A helical minibinder against bovine LYR motif-containing protein 4

The starting design is a 73-residue minibinder that lays its second and third helices against a mostly helical surface of LYR motif-containing protein 4 from Bos taurus. All structures and effects described here are computed predictions, not measurements.

Target sequence: MAASSRAQVLDLYRAMLRESKRFGAYNYRTYAIRRIRDAFRENKNVKDPVEIQALVNKAKRDLGIIRRQVHIGQMYSTDKLVIENQEKPRA

Starting binder sequence: PVTMRDLKQMKADFDTAVDAGDKKAALRVYRQYIRAGNILAPVLEKLDDDDNQKEIFELNVQINDRLAALMNQ

Co-folded model of the target and the binder:
């Protein structure tokens, strides 16, 4: 369980960055990316296994929040019908 | 020009529409809010105004969550 928790935090931050680039709203995208980068820098020196596990748990929650926020924005923030882009979420 | 006060008023108007259960009005105000935020966000970045950038992010999460809840009824 404790093994590779540091690698898991890094993977979660990378996933958060990848998802945040999908925000359609500039204020979401730019601020979210900065917050994630700042969190990465501030937490890269954390060595206590208990603190690292707390970071994993928080990063999992934050990634879920980001994915939900991206999805909501894609569904509702603009109502453009673009014929060339037909891969819309169904639900 | 768009200000933080404008965004907060739009959030309040959105909340009023959600409280009334008015999906069309809520969505219309939501889109106005997002558009206004997109105009203001580059300005706040240029000014290095971290406090207001943080507040917009927090307001955005609140407004998205309420919209999704309303639309799923």

At one end of the site, binder Asp50 forms a salt bridge with target Arg34, and binder Gln53, Lys54 and Phe57 gather around target Tyr31. In the middle, binder Asn38 and Ala41 meet the target's Ala25 to Asn27 stretch, binder Asn64 hydrogen bonds to target Tyr28 and Gln69, and binder Asp65 pairs with target Arg68. At the other end, binder Leu27, Tyr30, Leu67 and Met71 surround target Tyr76. This design is the first baseline.

With I34W and G37Q, the modelled interaction gets weaker. Binder Ile34 only grazes target Ala25 and Ser77, whereas the tryptophan rests against target Ala25 and Tyr28. Binder Gln37 brushes target Ala25 to Asn27, where glycine just reached Asn27. The added contact brings no benefit, perhaps because this part of helix 2 has little room for bulk.

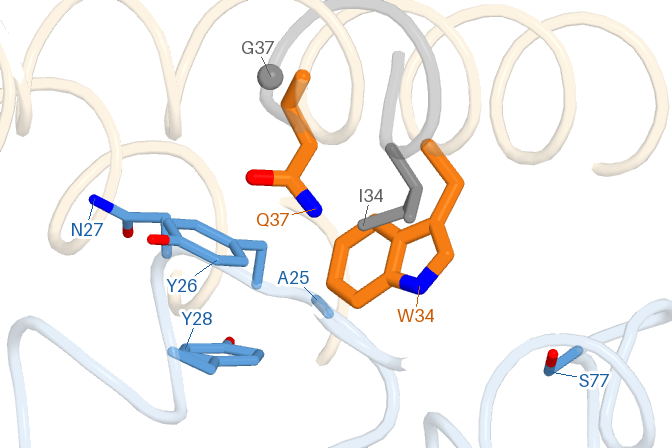
I34W and G37Q near target Ala25 to Tyr28 and Ser77, with old side chains gray, new ones orange and target residues blue. Dashes in these pictures mark polar contacts in a single prediction; the text counts only contacts that most of the models share.

R35K with N38D leaves predicted binding essentially unchanged. Binder Asp38, much the same shape as asparagine, keeps the contact with target Ala25 and the hydrogen bond to the backbone of target Tyr26. Binder position 35 stays positive and peripheral, going from no stable contact to a light touch on target Thr78. The starting design remains the baseline.

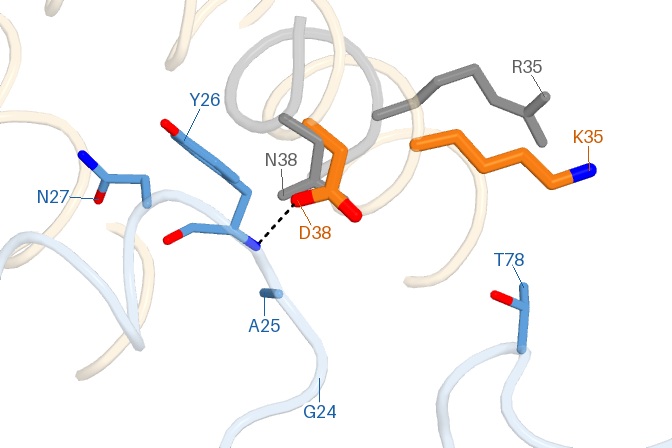
N38D and R35K with target Gly24 to Asn27 and Thr78.

The mutant combining R31E, Q53E, N64L and D65Q is predicted to bind far more weakly. It yields no reliable bound structure, so only the old contacts can guide interpretation. Leucine cannot reproduce the side-chain hydrogen bonds from binder Asn64 to target Tyr28 and Gln69, and glutamine lacks the charge that pairs binder Asp65 with target Arg68. The glutamates replace residues that contacted target Tyr76 and Tyr31. Loss of the central polar network is a plausible cause, but no mutation is isolated.

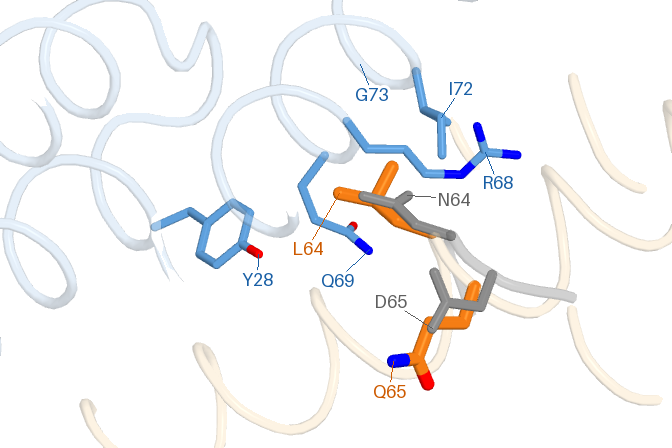
N64L and D65Q with target Tyr28, Arg68, Gln69, Ile72 and Gly73.

Together, A41T and N60V are expected to reduce affinity. Binder Thr41 reaches target Tyr26 as well as Asn27, but binder Val60 touches target Phe23 in place of the packing and backbone hydrogen bond that asparagine had with target Tyr28. The salt bridge from binder Asp50 to target Arg34 also disappears. Both new residues are beta-branched, a shape that may sit awkwardly at these helical positions.

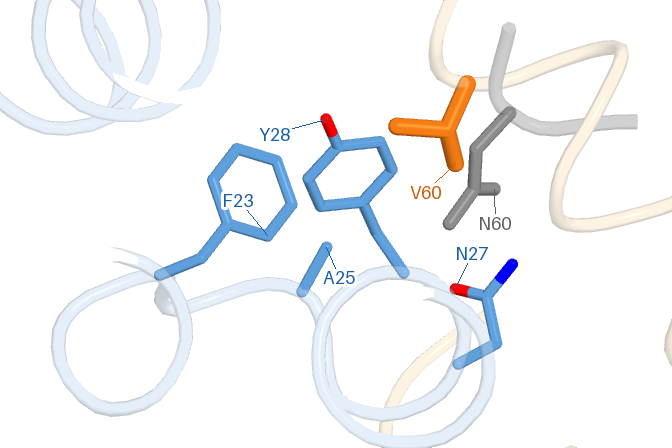
N60V beside target Phe23, Ala25, Asn27 and Tyr28.

The pair R31G and M71Y is computed to be unfavorable. Glycine gives up the hydrogen bond from binder Arg31 to the backbone of target Tyr76. Binder Tyr71 still lies against that tyrosine and extends to target Ile83, but binder Leu27 and Tyr30 both come away from it. A disturbed cluster around target Tyr76 could explain the result, as could glycine's tendency to loosen a helix.

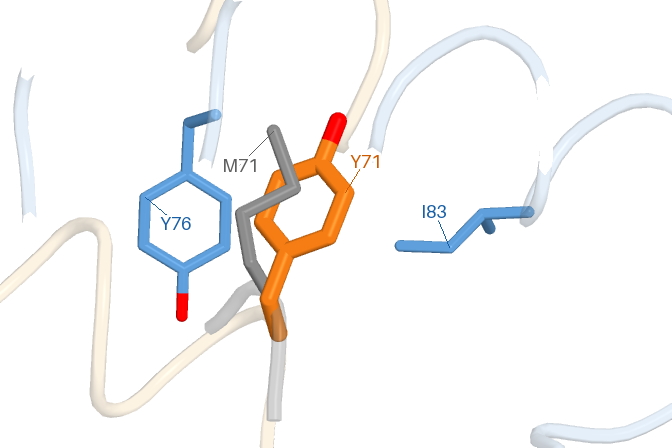
M71Y with target Tyr76 and Ile83, the old binder overlaid on the new pose.

Predicted binding is reduced by Q53W with F57V. Binder Trp53 spreads over target Asn27, Thr30 and Tyr31, where glutamine touched only Tyr31. Binder Val57 keeps target Tyr31 but no longer reaches target Ala32. One reading is that extra aromatic surface at position 53 cannot replace the phenylalanine ring a turn away.

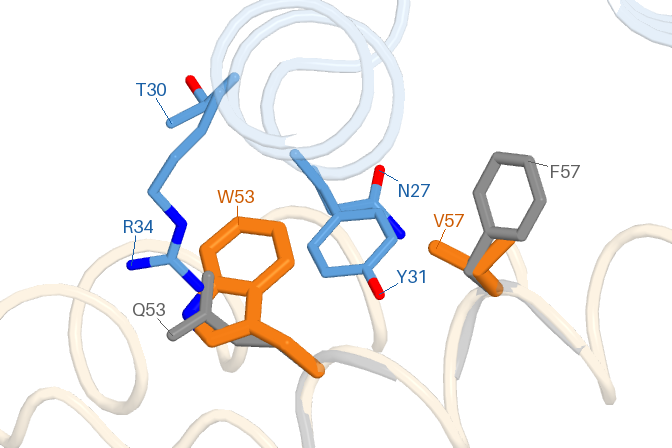
Q53W and F57V with target Asn27, Thr30, Tyr31 and Arg34, the old binder overlaid on the new pose.

With R28K, R31K, V61F and M71L, the modelled interaction probably gets weaker. Binder Lys31 trades the backbone hydrogen bond at target Tyr76 for a salt bridge with target Asp79. Binder Leu71 stays on target Tyr76, and binder position 28 remains out of contact. Binder Phe61 keeps valine's contact with target Gln69, adds a backbone hydrogen bond there and reaches target Ile65. However, binder Asp65 loses its hydrogen bond to target Gln69, so the ring may be crowding the polar center.

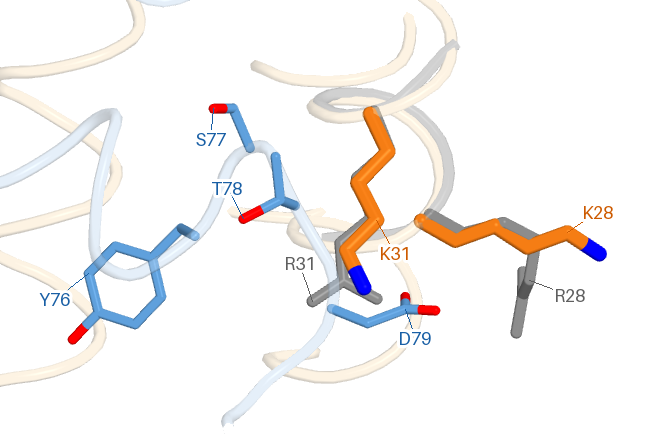
R31K and R28K near target Tyr76 to Asp79.

The mutant carrying A12E, G37A, A41Y and P42K is predicted to bind more tightly and becomes the baseline. Binder Ala41 touched only target Asn27, while the tyrosine covers target Tyr26, Asn27, Thr30 and Tyr31. Binder Lys42 leans on target Tyr26, which proline did not engage, and binder Asn38 gains a hydrogen bond to target Asn27. Binder Ala37 still only skims that residue, and binder Glu12 lies outside the interface. The broad ring is a likely contributor, and replacing glycine and proline may steady helix 2, though the gain belongs to the whole set.

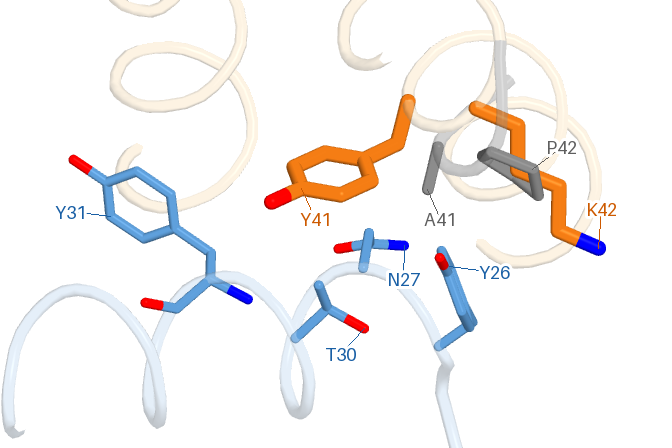
A41Y and P42K against target Tyr26, Asn27, Thr30 and Tyr31.

D19E and D50E are computed to be roughly neutral and are not kept. The longer binder Glu50 preserves the salt bridge with target Arg34 and adds a hydrogen bond to target Tyr31, while binder Phe57 slips off target Ala32. Binder position 19 has no stable contact in either form. Either acidic side chain seems able to serve at position 50.

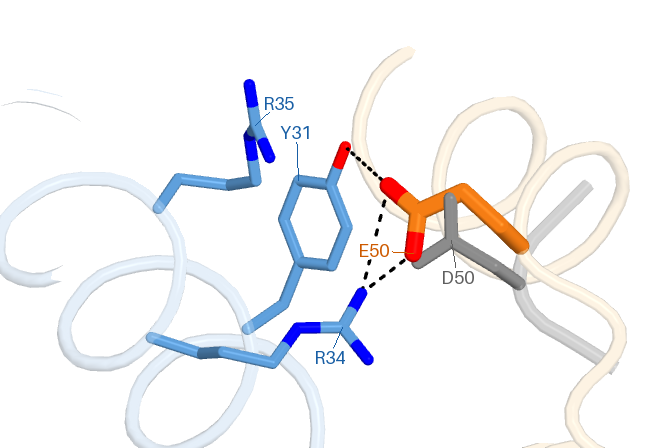
D50E with target Tyr31, Arg34 and Arg35.

Combining Y30R, Q53M, N60Q and A68Y makes little difference to predicted affinity, so the baseline stands. Binder Arg30 hydrogen bonds to the backbone of target Tyr76 instead of packing against that residue, and binder Arg31 loses its own bond there. Binder Met53 stays on target Tyr31 but drops glutamine's hydrogen bond to target Arg34. Binder Gln60 retains target Asn27 and Tyr28, and binder Tyr68 reaches target Met75 as well as Ile72. Gains and losses may cancel.

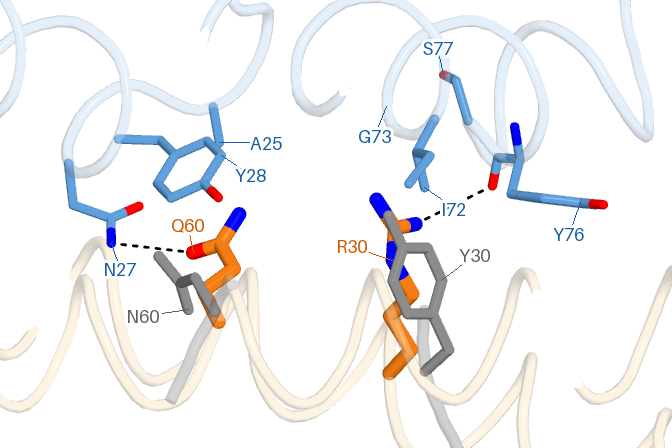
N60Q and Y30R among target residues including Asn27, Tyr28, Ile72 and Tyr76.

Y30R paired with N38D is expected to enhance affinity, and both mutations enter the baseline. Binder Asp38 keeps the hydrogen bonds to the backbone of target Tyr26 and Asn27 and to the Asn27 side chain, and now also presses against Tyr26. Binder Arg30 only brushes target Gly73, Tyr76 and Ser77, and binder Arg31 loses its backbone bond to target Tyr76. A carboxylate should suit the exposed amides at the start of a target helix. Yet each mutation has already appeared in a neutral mutant, so the benefit seems to depend on context.

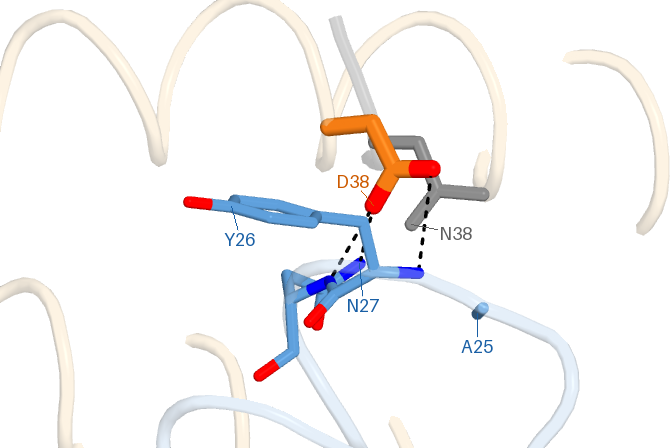
N38D beside target Ala25, Tyr26 and Asn27.

Predicted binding is slightly improved by N60G with V61I, and both are carried forward. Binder Asn60 hydrogen bonded to target Asn27 and lay against target Tyr28, whereas glycine makes a backbone hydrogen bond to Tyr28. Binder Ile61 touches target Gln69 just as valine did. A closer backbone approach or a little more nonpolar surface might help, but the contacts do not settle it.

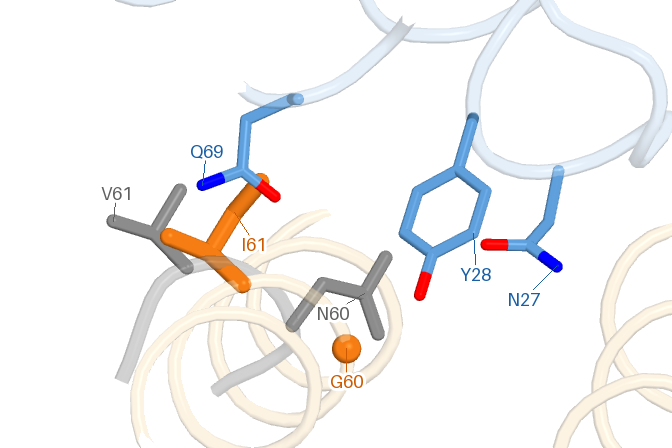
N60G and V61I with target Asn27, Tyr28 and Gln69.

With R31K and M71L, the modelled interaction holds about steady, and neither is adopted. In the baseline, binder Arg31 now hydrogen bonds to and rests on target Thr78, and lysine does the same. Binder Leu71 takes over methionine's contact with target Tyr76. Both swaps conserve the side chain's character, which probably explains the tolerance.

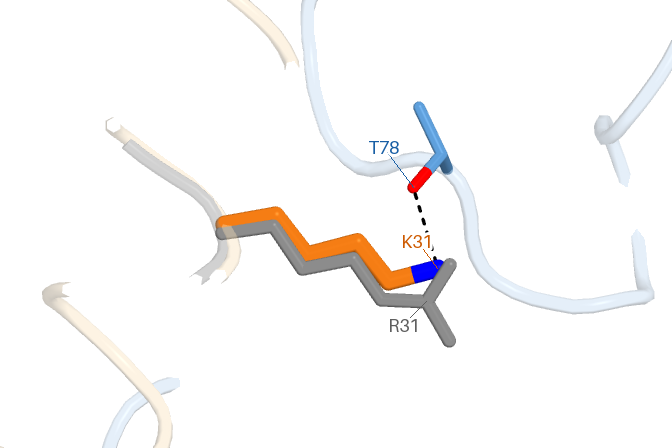
R31K next to target Thr78.

The D38Y and L67V mutant is predicted to bind about as tightly as the baseline, which stays in place. Binder Tyr38 gives up aspartate's hydrogen bonds to target Tyr26 and Asn27, but remains against Tyr26 and gains packing and a hydrogen bond with target Gln86. Binder Val67 keeps target Tyr76, and binder Arg31 picks up a salt bridge with target Asp79. These new contacts may offset the lost bonds.

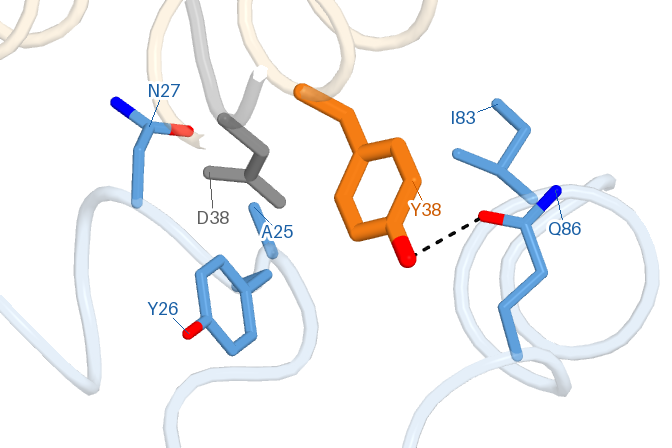
D38Y with target Ala25 to Asn27, Ile83 and Gln86.

D38N together with G60P is computed to be strongly unfavorable. Binder Asn38 retains the backbone hydrogen bonds to target Tyr26 and Asn27 but loses the one to the Asn27 side chain. Binder Pro60 touches target Tyr28 without glycine's backbone bond, and binder Tyr41 and Lys54 each lose an interaction with target Tyr31. Since asparagine served at position 38 in earlier baselines, proline distorting helix 3 is the likelier cause, although it is not tested alone.

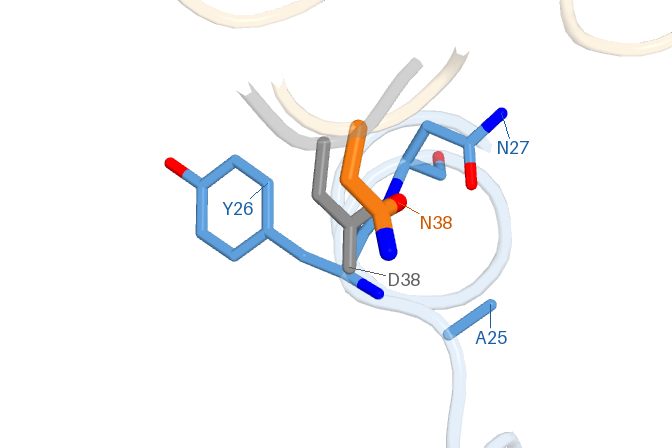
D38N with target Ala25, Tyr26 and Asn27.

R31K with G60Q leaves predicted binding about where it was, and the baseline is retained. Binder Lys31 keeps the hydrogen bond to target Thr78, though not the packing. Binder Gln60 exchanges glycine's backbone bond for packing against target Tyr28, which binder Ile61 now also touches. Position 60 therefore does not appear to require glycine.

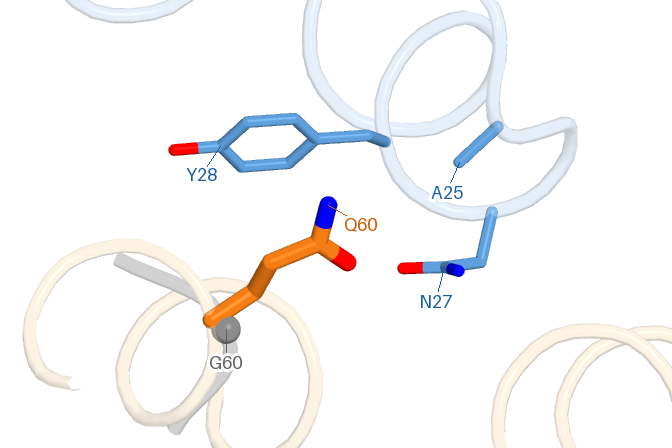
G60Q near target Ala25, Asn27 and Tyr28.

The best design overall carries A12E, Y30R, G37A, N38D, A41Y, P42K, N60G and V61I. It is predicted to bind far more tightly than the starting design, with a confidently modelled interface.

Final binder sequence: PVTMRDLKQMKEDFDTAVDAGDKKAALRVRRQYIRAADILYKVLEKLDDDDNQKEIFELGIQINDRLAALMNQ

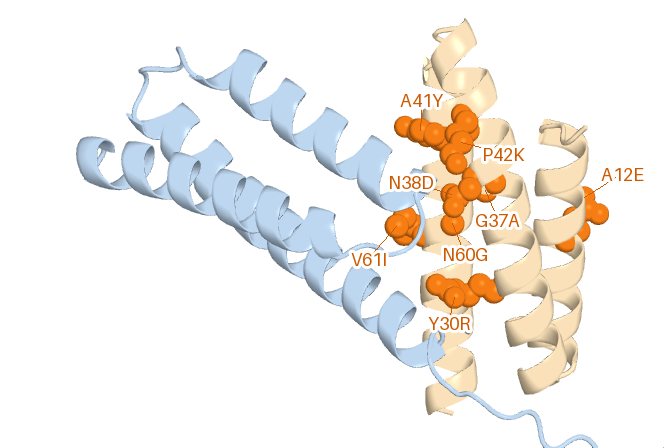
The whole final complex, with the target pale blue, the binder pale orange and side chains that differ from the start as orange spheres.

The predictions favor a binder that covers the target's Tyr26 to Ala32 segment with aromatic surface and satisfies the polar groups nearby. On binder helix 2, that means tyrosine at 41, accompanied by alanine at 37 and lysine at 42. Aspartate at 38 suits the backbone of target Tyr26 and Asn27, although tyrosine is tolerated with different contacts. On binder helix 3, the favored pattern keeps phenylalanine at 57 against target Tyr28, Tyr31 and Ala32, and an acid at 50 for target Arg34. It also keeps binder Asn64 and Asp65 for target Tyr28, Arg68 and Gln69. Aliphatic side chains at binder positions 27, 67 and 71 enclose target Tyr76, with arginine or lysine at 31. Binder position 60 accepts glycine, asparagine or glutamine.

The changes to avoid are inferred from combined mutations. The predictions disfavor proline or valine at binder position 60, removal of the polar pair at 64 and 65, valine at 57, and glycine or glutamate at 31. They also argue against large aromatics at 34, 71 and, less certainly, 61, even though these touch more of the target.